Designing a minibinder against a DUF7674 domain

The starting design is a 66-residue helical minibinder that sets its first two helices, and the loop between them, against a DUF7674 domain-containing protein from Alphaproteobacteria.

Target: MLARDDMFTPLLEADPTFLPRWREFLSEWSDEPDDLPLYVALGELAHHIIEMQRAGNTAALQKVFDVVERWHIEGDRYVSEAATIGLLEGIQNILVSGKSSEGVLGSDFEPYFGPETRRWWDKLYRFWDGDTSALQFDT

Starting design: SRYKKILRALDRKIDKIFEENGGEPDEKTYEVARLLQFIINNKEEFKKILENFDDSTFERILELLK

Backbone model:
Amino acid sequence: MLARDDMFTPLLEADPTFLPRWREFLSEWSDEPDDLPLYVALGELAHHIIEMQRAGNTAALQKVFDVVERWHIEGDRYVSEAATIGLLEGIQNILVSGKSSEGVLGSDFEPYFGPETRRWWDKLYRFWDGDTSALQFDT
Amino acid sequence: SRYKKILRALDRKIDKIFEENGGEPDEKTYEVARLLQFIINNKEEFKKILENFDDSTFERILELLK
């Protein structure tokens, strides 16, 4: 079971190019190291993922989304929720804004999704469309 | 910084709502996460806005986010 404190370990192993952003995050938030705001770090990862897609880094993207699938399957309740509402929603929000995501579509990421990542990605779009029950585990 | 205080408050708010809901995300959790994402995505603009408040107004804003 992956817990909050271990959430980013497999990600940094899968994609070392995120390490500079991760180190900056740790440095910025070092005043309360026992309460790191991981949703801020997930925002950084969402932008990094958009940048990887624009750069055509398909091998790194596959490895990253394999970790995201693992977050959904092996994560505790915090990690699995953060994978959806922190990361997947973060990516969708960047894409809607259009500013830093020109030329990137949500469908560009779908080839990398495992089954749980795809299920929660689709549930987020249902929620966007007004189905507020979509974020429940049983739907 | 004021920017950091806002982001930490929103991160804690997400955790608080989730715990209050027994681990079931709802519309409120989703919307707080979106606000946090919006602030991150507009970092320099929000830093400027936040620095223009007087201290008492900023503390009221911060308290409302808790």

The first helix lies along the target's Trp29, Tyr39 and Val40 and an acidic loop containing Asp31, Glu32 and Asp35. The connecting loop passes the target's Arg77 and Glu81, and the second helix reaches its Asn93, Trp128 and His47. Every structure and outcome here is a computed prediction, and none comes from an assay.

1. The binder's loop residue Gly22 only grazes target Arg77. What does p.Gly22Tyr do? The mutant scores level with the starting design and is set aside. The ring finds no lasting partner on the target, which probably leaves it little to contribute.

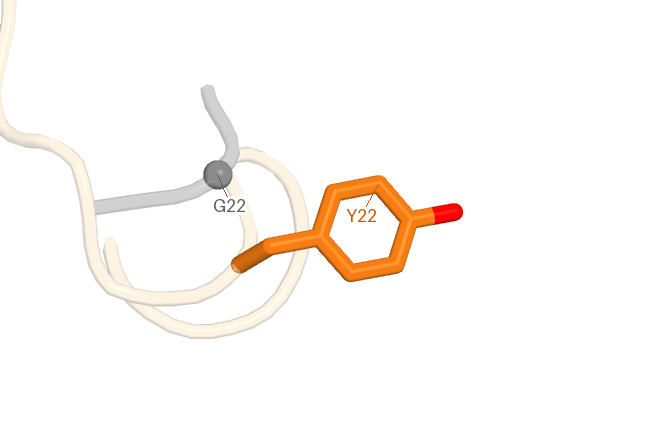
The p.Gly22Tyr site, with no target residue near enough to draw; close-ups show the old side chain in gray, the new in orange and target residues in blue. The close-ups each come from a single predicted structure, whose polar contacts are dashed; the text follows the consensus of the predictions, so the two can differ.

2. Binder Leu7 rests against target Trp29 and Val40. How does p.Leu7Phe fare? It ranks far lower and is dropped. Phenylalanine touches the same residues, but binder Pro25, Glu27 and Tyr30 lose packing elsewhere. The larger ring may shift how the whole binder sits.

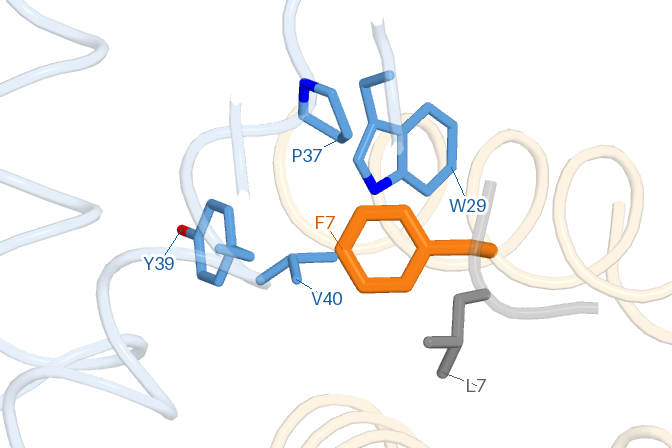
The p.Leu7Phe mutation with target Trp29, Pro37, Tyr39 and Val40.

3. What about p.Leu7Ile, at the same spot beside target Trp29 and Val40? This mutant scores below the starting design, so leucine stays. Isoleucine exchanges target Val40 for Pro37, and binder Arg12 and Asp15 lose salt bridges. Since it matches leucine in size, shape appears to matter here as well as bulk.

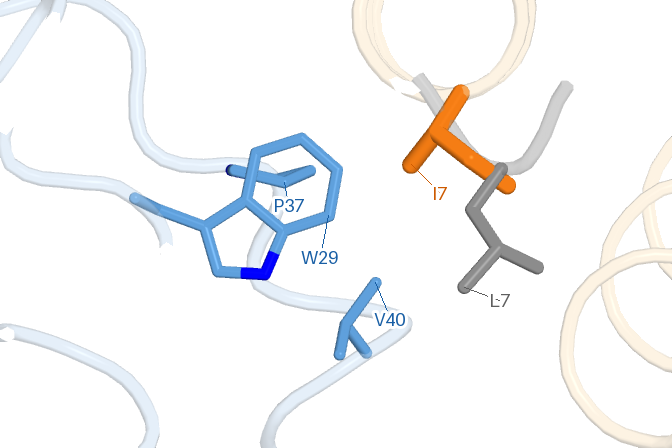
The p.Leu7Ile mutation with target Trp29, Pro37 and Val40.

4. Binder Asn41 hydrogen-bonds to target His47. What follows from lengthening it with p.Asn41Gln? The mutation is predicted to diminish binding and is not kept. Glutamine lies against target Ile94 instead, and binder Tyr30 loses its hold on target Trp128. The shorter amide seems better placed to meet the histidine.

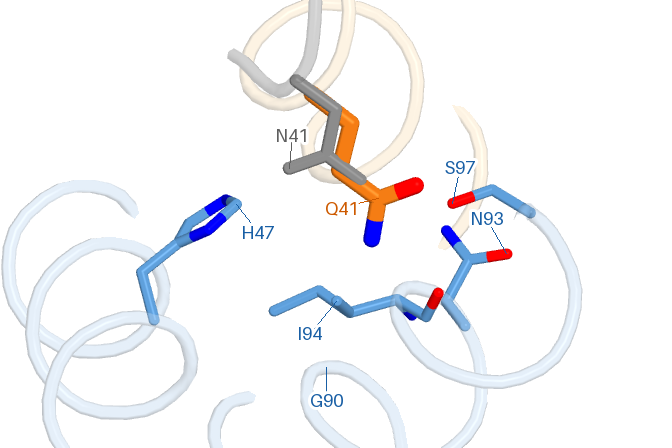
The p.Asn41Gln mutation with target His47, Gly90, Asn93, Ile94 and Ser97.

5. Back at binder Gly22, at the fringe of target Arg77, what does p.Gly22Lys bring? It scores above the starting design and becomes the best design so far. Lysine also only brushes Arg77, so the contacts do not explain the gain. Its positive charge, which tyrosine lacks, might suit this acidic target.

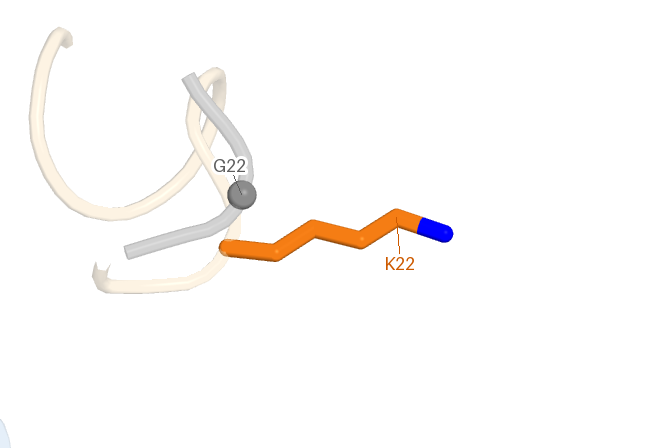
The p.Gly22Lys site, with no target residue near enough to draw.

6. Binder Arg34 leans on target Trp128. How does an aromatic ring compare, in p.Arg34Phe? The ranking hardly moves, and arginine is retained. Phenylalanine still meets Trp128 and adds packing and a backbone hydrogen bond with target Asn93, while binder Tyr30 loses target Glu89. These changes may cancel.

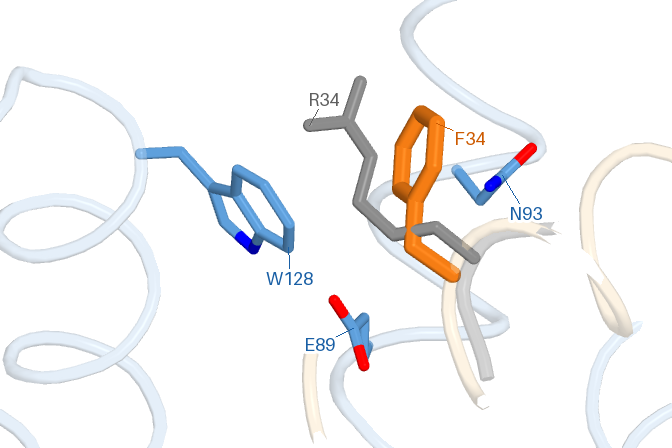
The p.Arg34Phe mutation with target Glu89, Asn93 and Trp128.

7. Binder Arg12 forms salt bridges with target Glu32 and Asp35. What is the effect of p.Arg12Leu? The mutant ranks lower than the best design so far and is discarded. Leucine makes only glancing contact with Asp35, and binder Arg8 moves from target Asp31 to Asp35. A nonpolar side chain is probably a poor neighbour for this acidic loop.

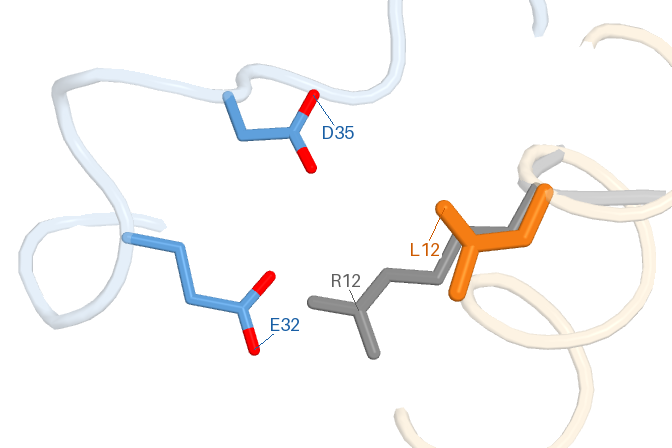
The p.Arg12Leu mutation with target Glu32 and Asp35.

8. Binder Asp15 pairs with target Arg4 while sitting near the like charge of target Asp35. Does the extra length of p.Asp15Glu matter? It scores below the best design so far, and aspartate remains. Glutamate keeps both relationships and adds packing on target Tyr78, so the contacts offer no clear cause. The longer chain may cost more to hold still.

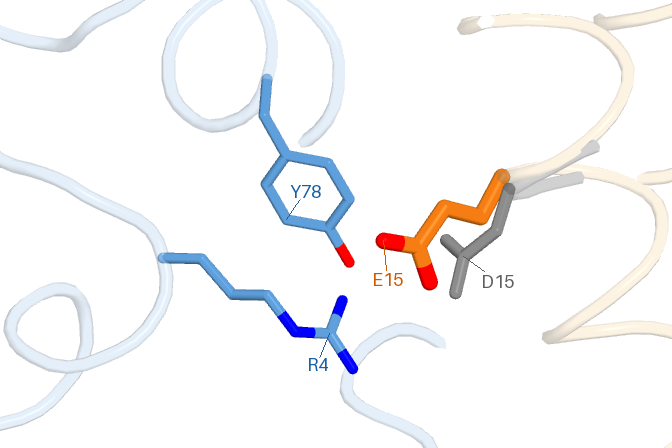
The p.Asp15Glu mutation with target Arg4 and Tyr78.

9. Binder Gln37 packs on target Glu89 and Gly90, and hydrogen-bonds to Asn93 and the backbone of Ile85 and Gly86. What happens with p.Gln37Arg? It is predicted to diminish binding sharply and is rejected. Arginine gains a salt bridge to Glu89 but gives up the bonds to Gly86 and Asn93, and binder Asn41 loses target His47. The new charge pair apparently cannot replace a closely fitted amide.

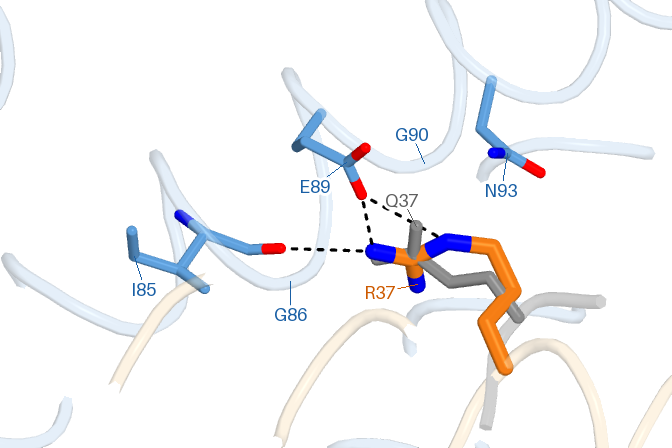
The p.Gln37Arg mutation with target Ile85, Gly86, Glu89, Gly90 and Asn93.

10. Binder Asp11 lies near target Asp35, pairs with Arg4, packs on Pro37 and hydrogen-bonds to the backbone of Tyr39. Where does p.Asp11Gly rank? Far lower, so it goes no further. Glycine makes no stable contact and may also loosen the helix. Those costs seem to outweigh any relief from the nearby like charge.

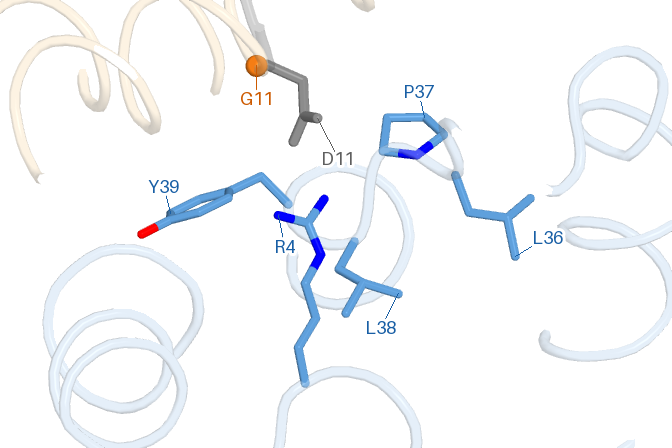
The p.Asp11Gly mutation with target Arg4, Leu36, Pro37, Leu38 and Tyr39.

11. Binder Phe18 lies against target Arg77 and Tyr78. What comes of p.Phe18Glu? The mutant scores below the best design so far and is left behind. Glutamate hydrogen-bonds to target Tyr39, but loses the ring's packing and presses against target Glu81. Placing two acids together likely adds to the cost.

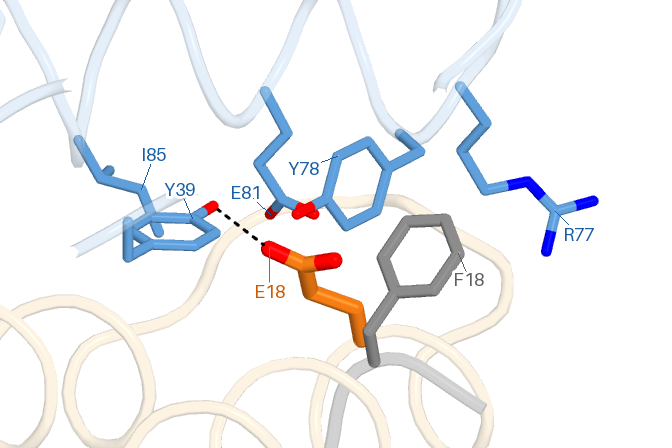
The p.Phe18Glu mutation with target Tyr39, Arg77, Tyr78, Glu81 and Ile85.

12. In the binder's loop, Glu24 skims target Glu81, Gln136 and Phe137. What does p.Glu24Asp change? The ranking is essentially unaltered, and glutamate stays. Aspartate packs on Gln136 and Phe137 and hydrogen-bonds to the latter's backbone, but contacts so near the target's possibly mobile end may be worth little.

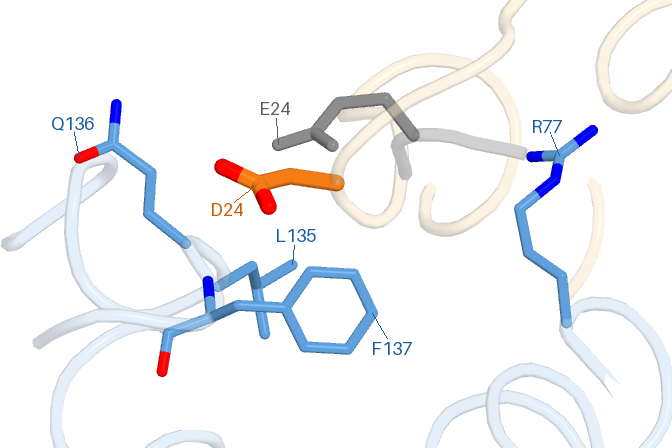
The p.Glu24Asp mutation with target Arg77, Leu135, Gln136 and Phe137.

13. How does p.Arg12Lys compare with the binder arginine that bridges target Glu32 and Asp35? The two score alike, so the mutation is not adopted. Lysine pairs with Asp35 alone, suggesting that the bridge to Glu32 is dispensable.

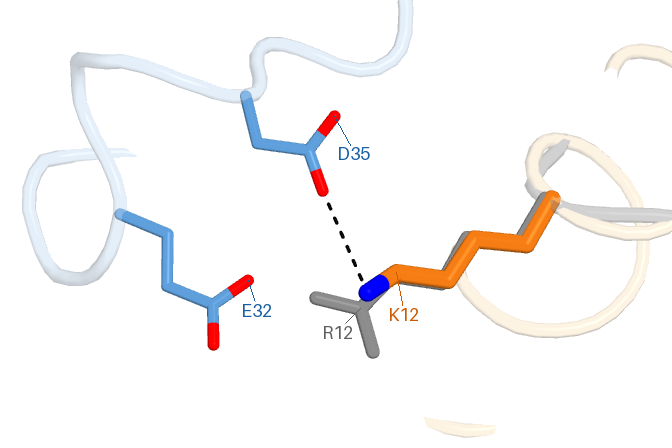
The p.Arg12Lys mutation with target Glu32 and Asp35.

14. And what if p.Arg12Ile replaces that partner of target Glu32 and Asp35? The mutant ranks far lower and is dropped. Isoleucine holds no steady contact, and binder Lys4 and Arg8 lose some of theirs. It is nonpolar like leucine, and branching next to the backbone suits a helix less well, which may explain the steeper fall.

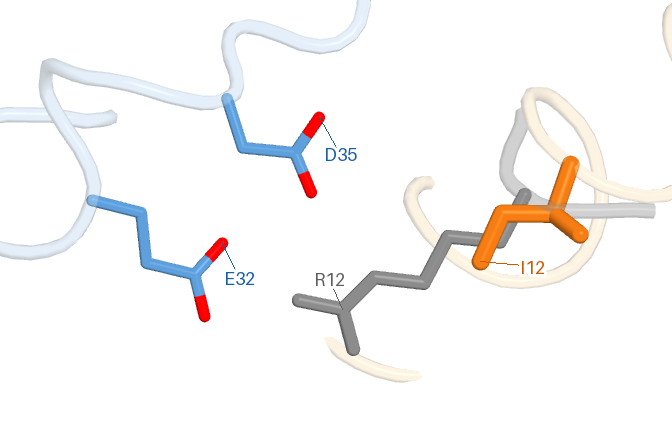
The p.Arg12Ile mutation with target Glu32 and Asp35.

15. Binder Pro25 sits against target Glu81. What is the result of p.Pro25Gly? It scores far below the best design so far, and proline is kept. Glycine has no lasting contact, and binder Asp15 loses its salt bridge to target Arg4. Proline probably both supplies packing and stiffens the loop leading into the second helix.

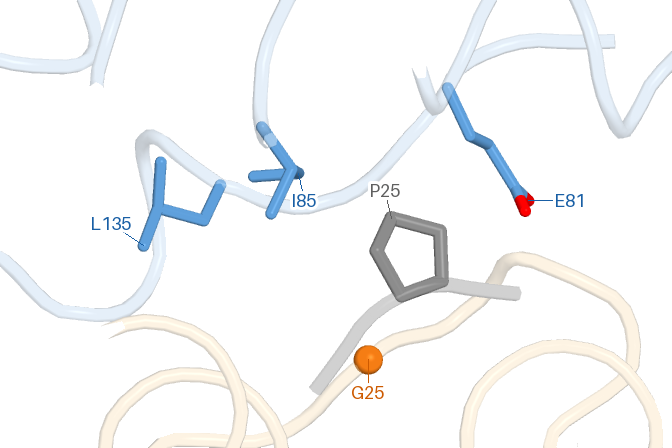
The p.Pro25Gly mutation with target Glu81, Ile85 and Leu135.

16. Binder Glu24 is loosely in touch with target Glu81, Gln136 and Phe137. Does removing its charge with p.Glu24Gln count for anything? The mutant ranks about equal and is not taken up. Glutamine merely skirts target Arg77, Glu81 and Phe137. Together with the aspartate result, this suggests a tolerant edge position.

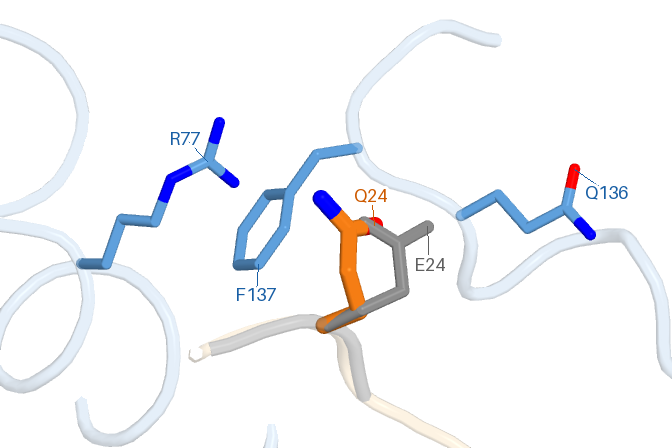
The p.Glu24Gln mutation with target Arg77, Gln136 and Phe137.

17. Binder Ile40 makes a nonpolar contact with target Val40. How does p.Ile40Gln perform? It is predicted to boost binding, and joins Lys22 in the best design so far. Glutamine keeps the packing on Val40, hydrogen-bonds to its backbone and extends to target Gly43. Glycine's lack of a side chain plausibly leaves room for the amide to reach the target's main chain.

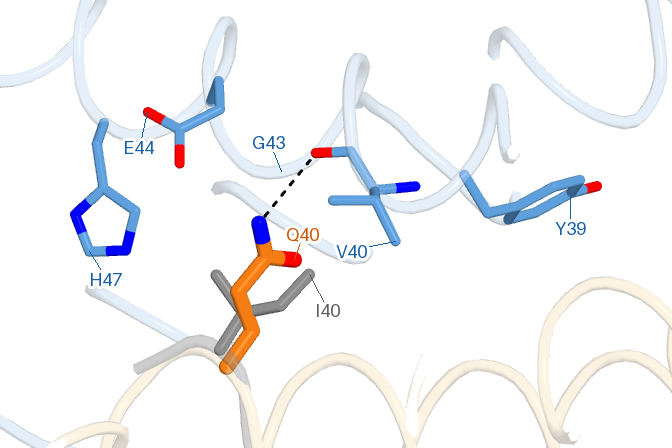
The p.Ile40Gln mutation with target Tyr39, Val40, Gly43, Glu44 and His47.

18. Binder Arg12 still bridges target Glu32 and Asp35. What does the neutral amide of p.Arg12Asn do there? It scores on a par with the best design so far, and arginine stays. Asparagine hardly reaches Asp35, which binder Arg8 takes over. Arg8 did likewise in the leucine mutant, so polarity at position 12 seems the likelier distinction, with positive charge optional.

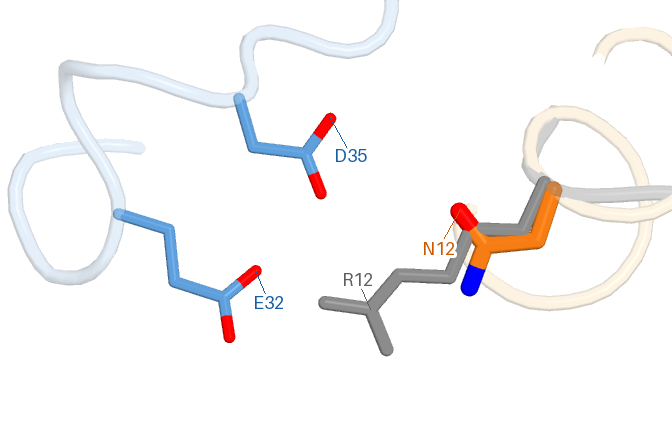
The p.Arg12Asn mutation with target Glu32 and Asp35.

19. Binder Gly23 makes only light contact with target Arg77 and Phe137. What does p.Gly23Glu do? The mutant ranks higher and is carried forward. Glutamate itself remains marginal, but the backbones of binder Phe18 and Asn21 now hydrogen-bond to Arg77, and binder Glu24 packs on target Gln136, though binder Tyr30 loses target Leu135. The gain may come indirectly, from a better-seated loop.

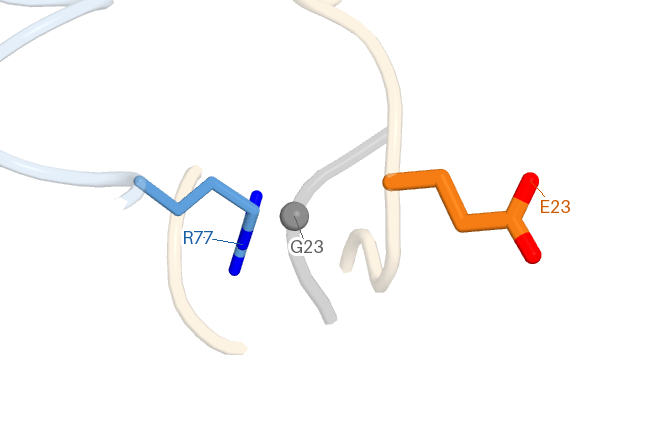
The p.Gly23Glu mutation with target Arg77.

The best design overall is p.Gly22Lys/p.Gly23Glu/p.Ile40Gln. It ranks far higher than the starting design, and its interface is predicted with confidence.

Final design: SRYKKILRALDRKIDKIFEENKEEPDEKTYEVARLLQFIQNNKEEFKKILENFDDSTFERILELLK

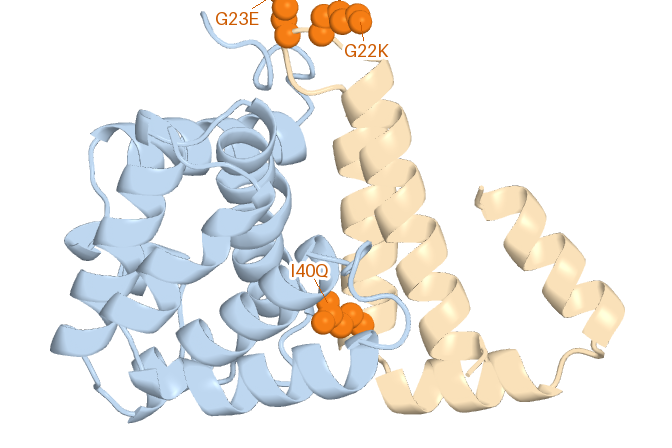
The final complex, with the target in pale blue, the binder in pale orange and side chains that differ from the start as orange spheres.

On the binder's first helix, the predictions favor leucine at 7 against target Trp29 and Val40, aspartate at 11 for the backbone of target Tyr39, aspartate at 15 for target Arg4, and phenylalanine at 18 against target Arg77 and Tyr78. Position 12, facing the target's acidic loop, does best with a polar or basic side chain.

In the binder's loop they favor Lys22, Glu23 and a rigid Pro25, while position 24 is forgiving. On the second helix they favor amides of the right length: Gln37 for the target's Ile85 backbone and Asn93, Gln40 for its Val40 backbone, and Asn41 for its His47. Arginine and phenylalanine serve equally at 34, beside target Trp128.

The predictions argue against phenylalanine or isoleucine at 7, leucine or isoleucine at 12, glycine at 11 or 25, an acid at 18, and longer side chains at 15, 37 or 41, even where these add a new contact.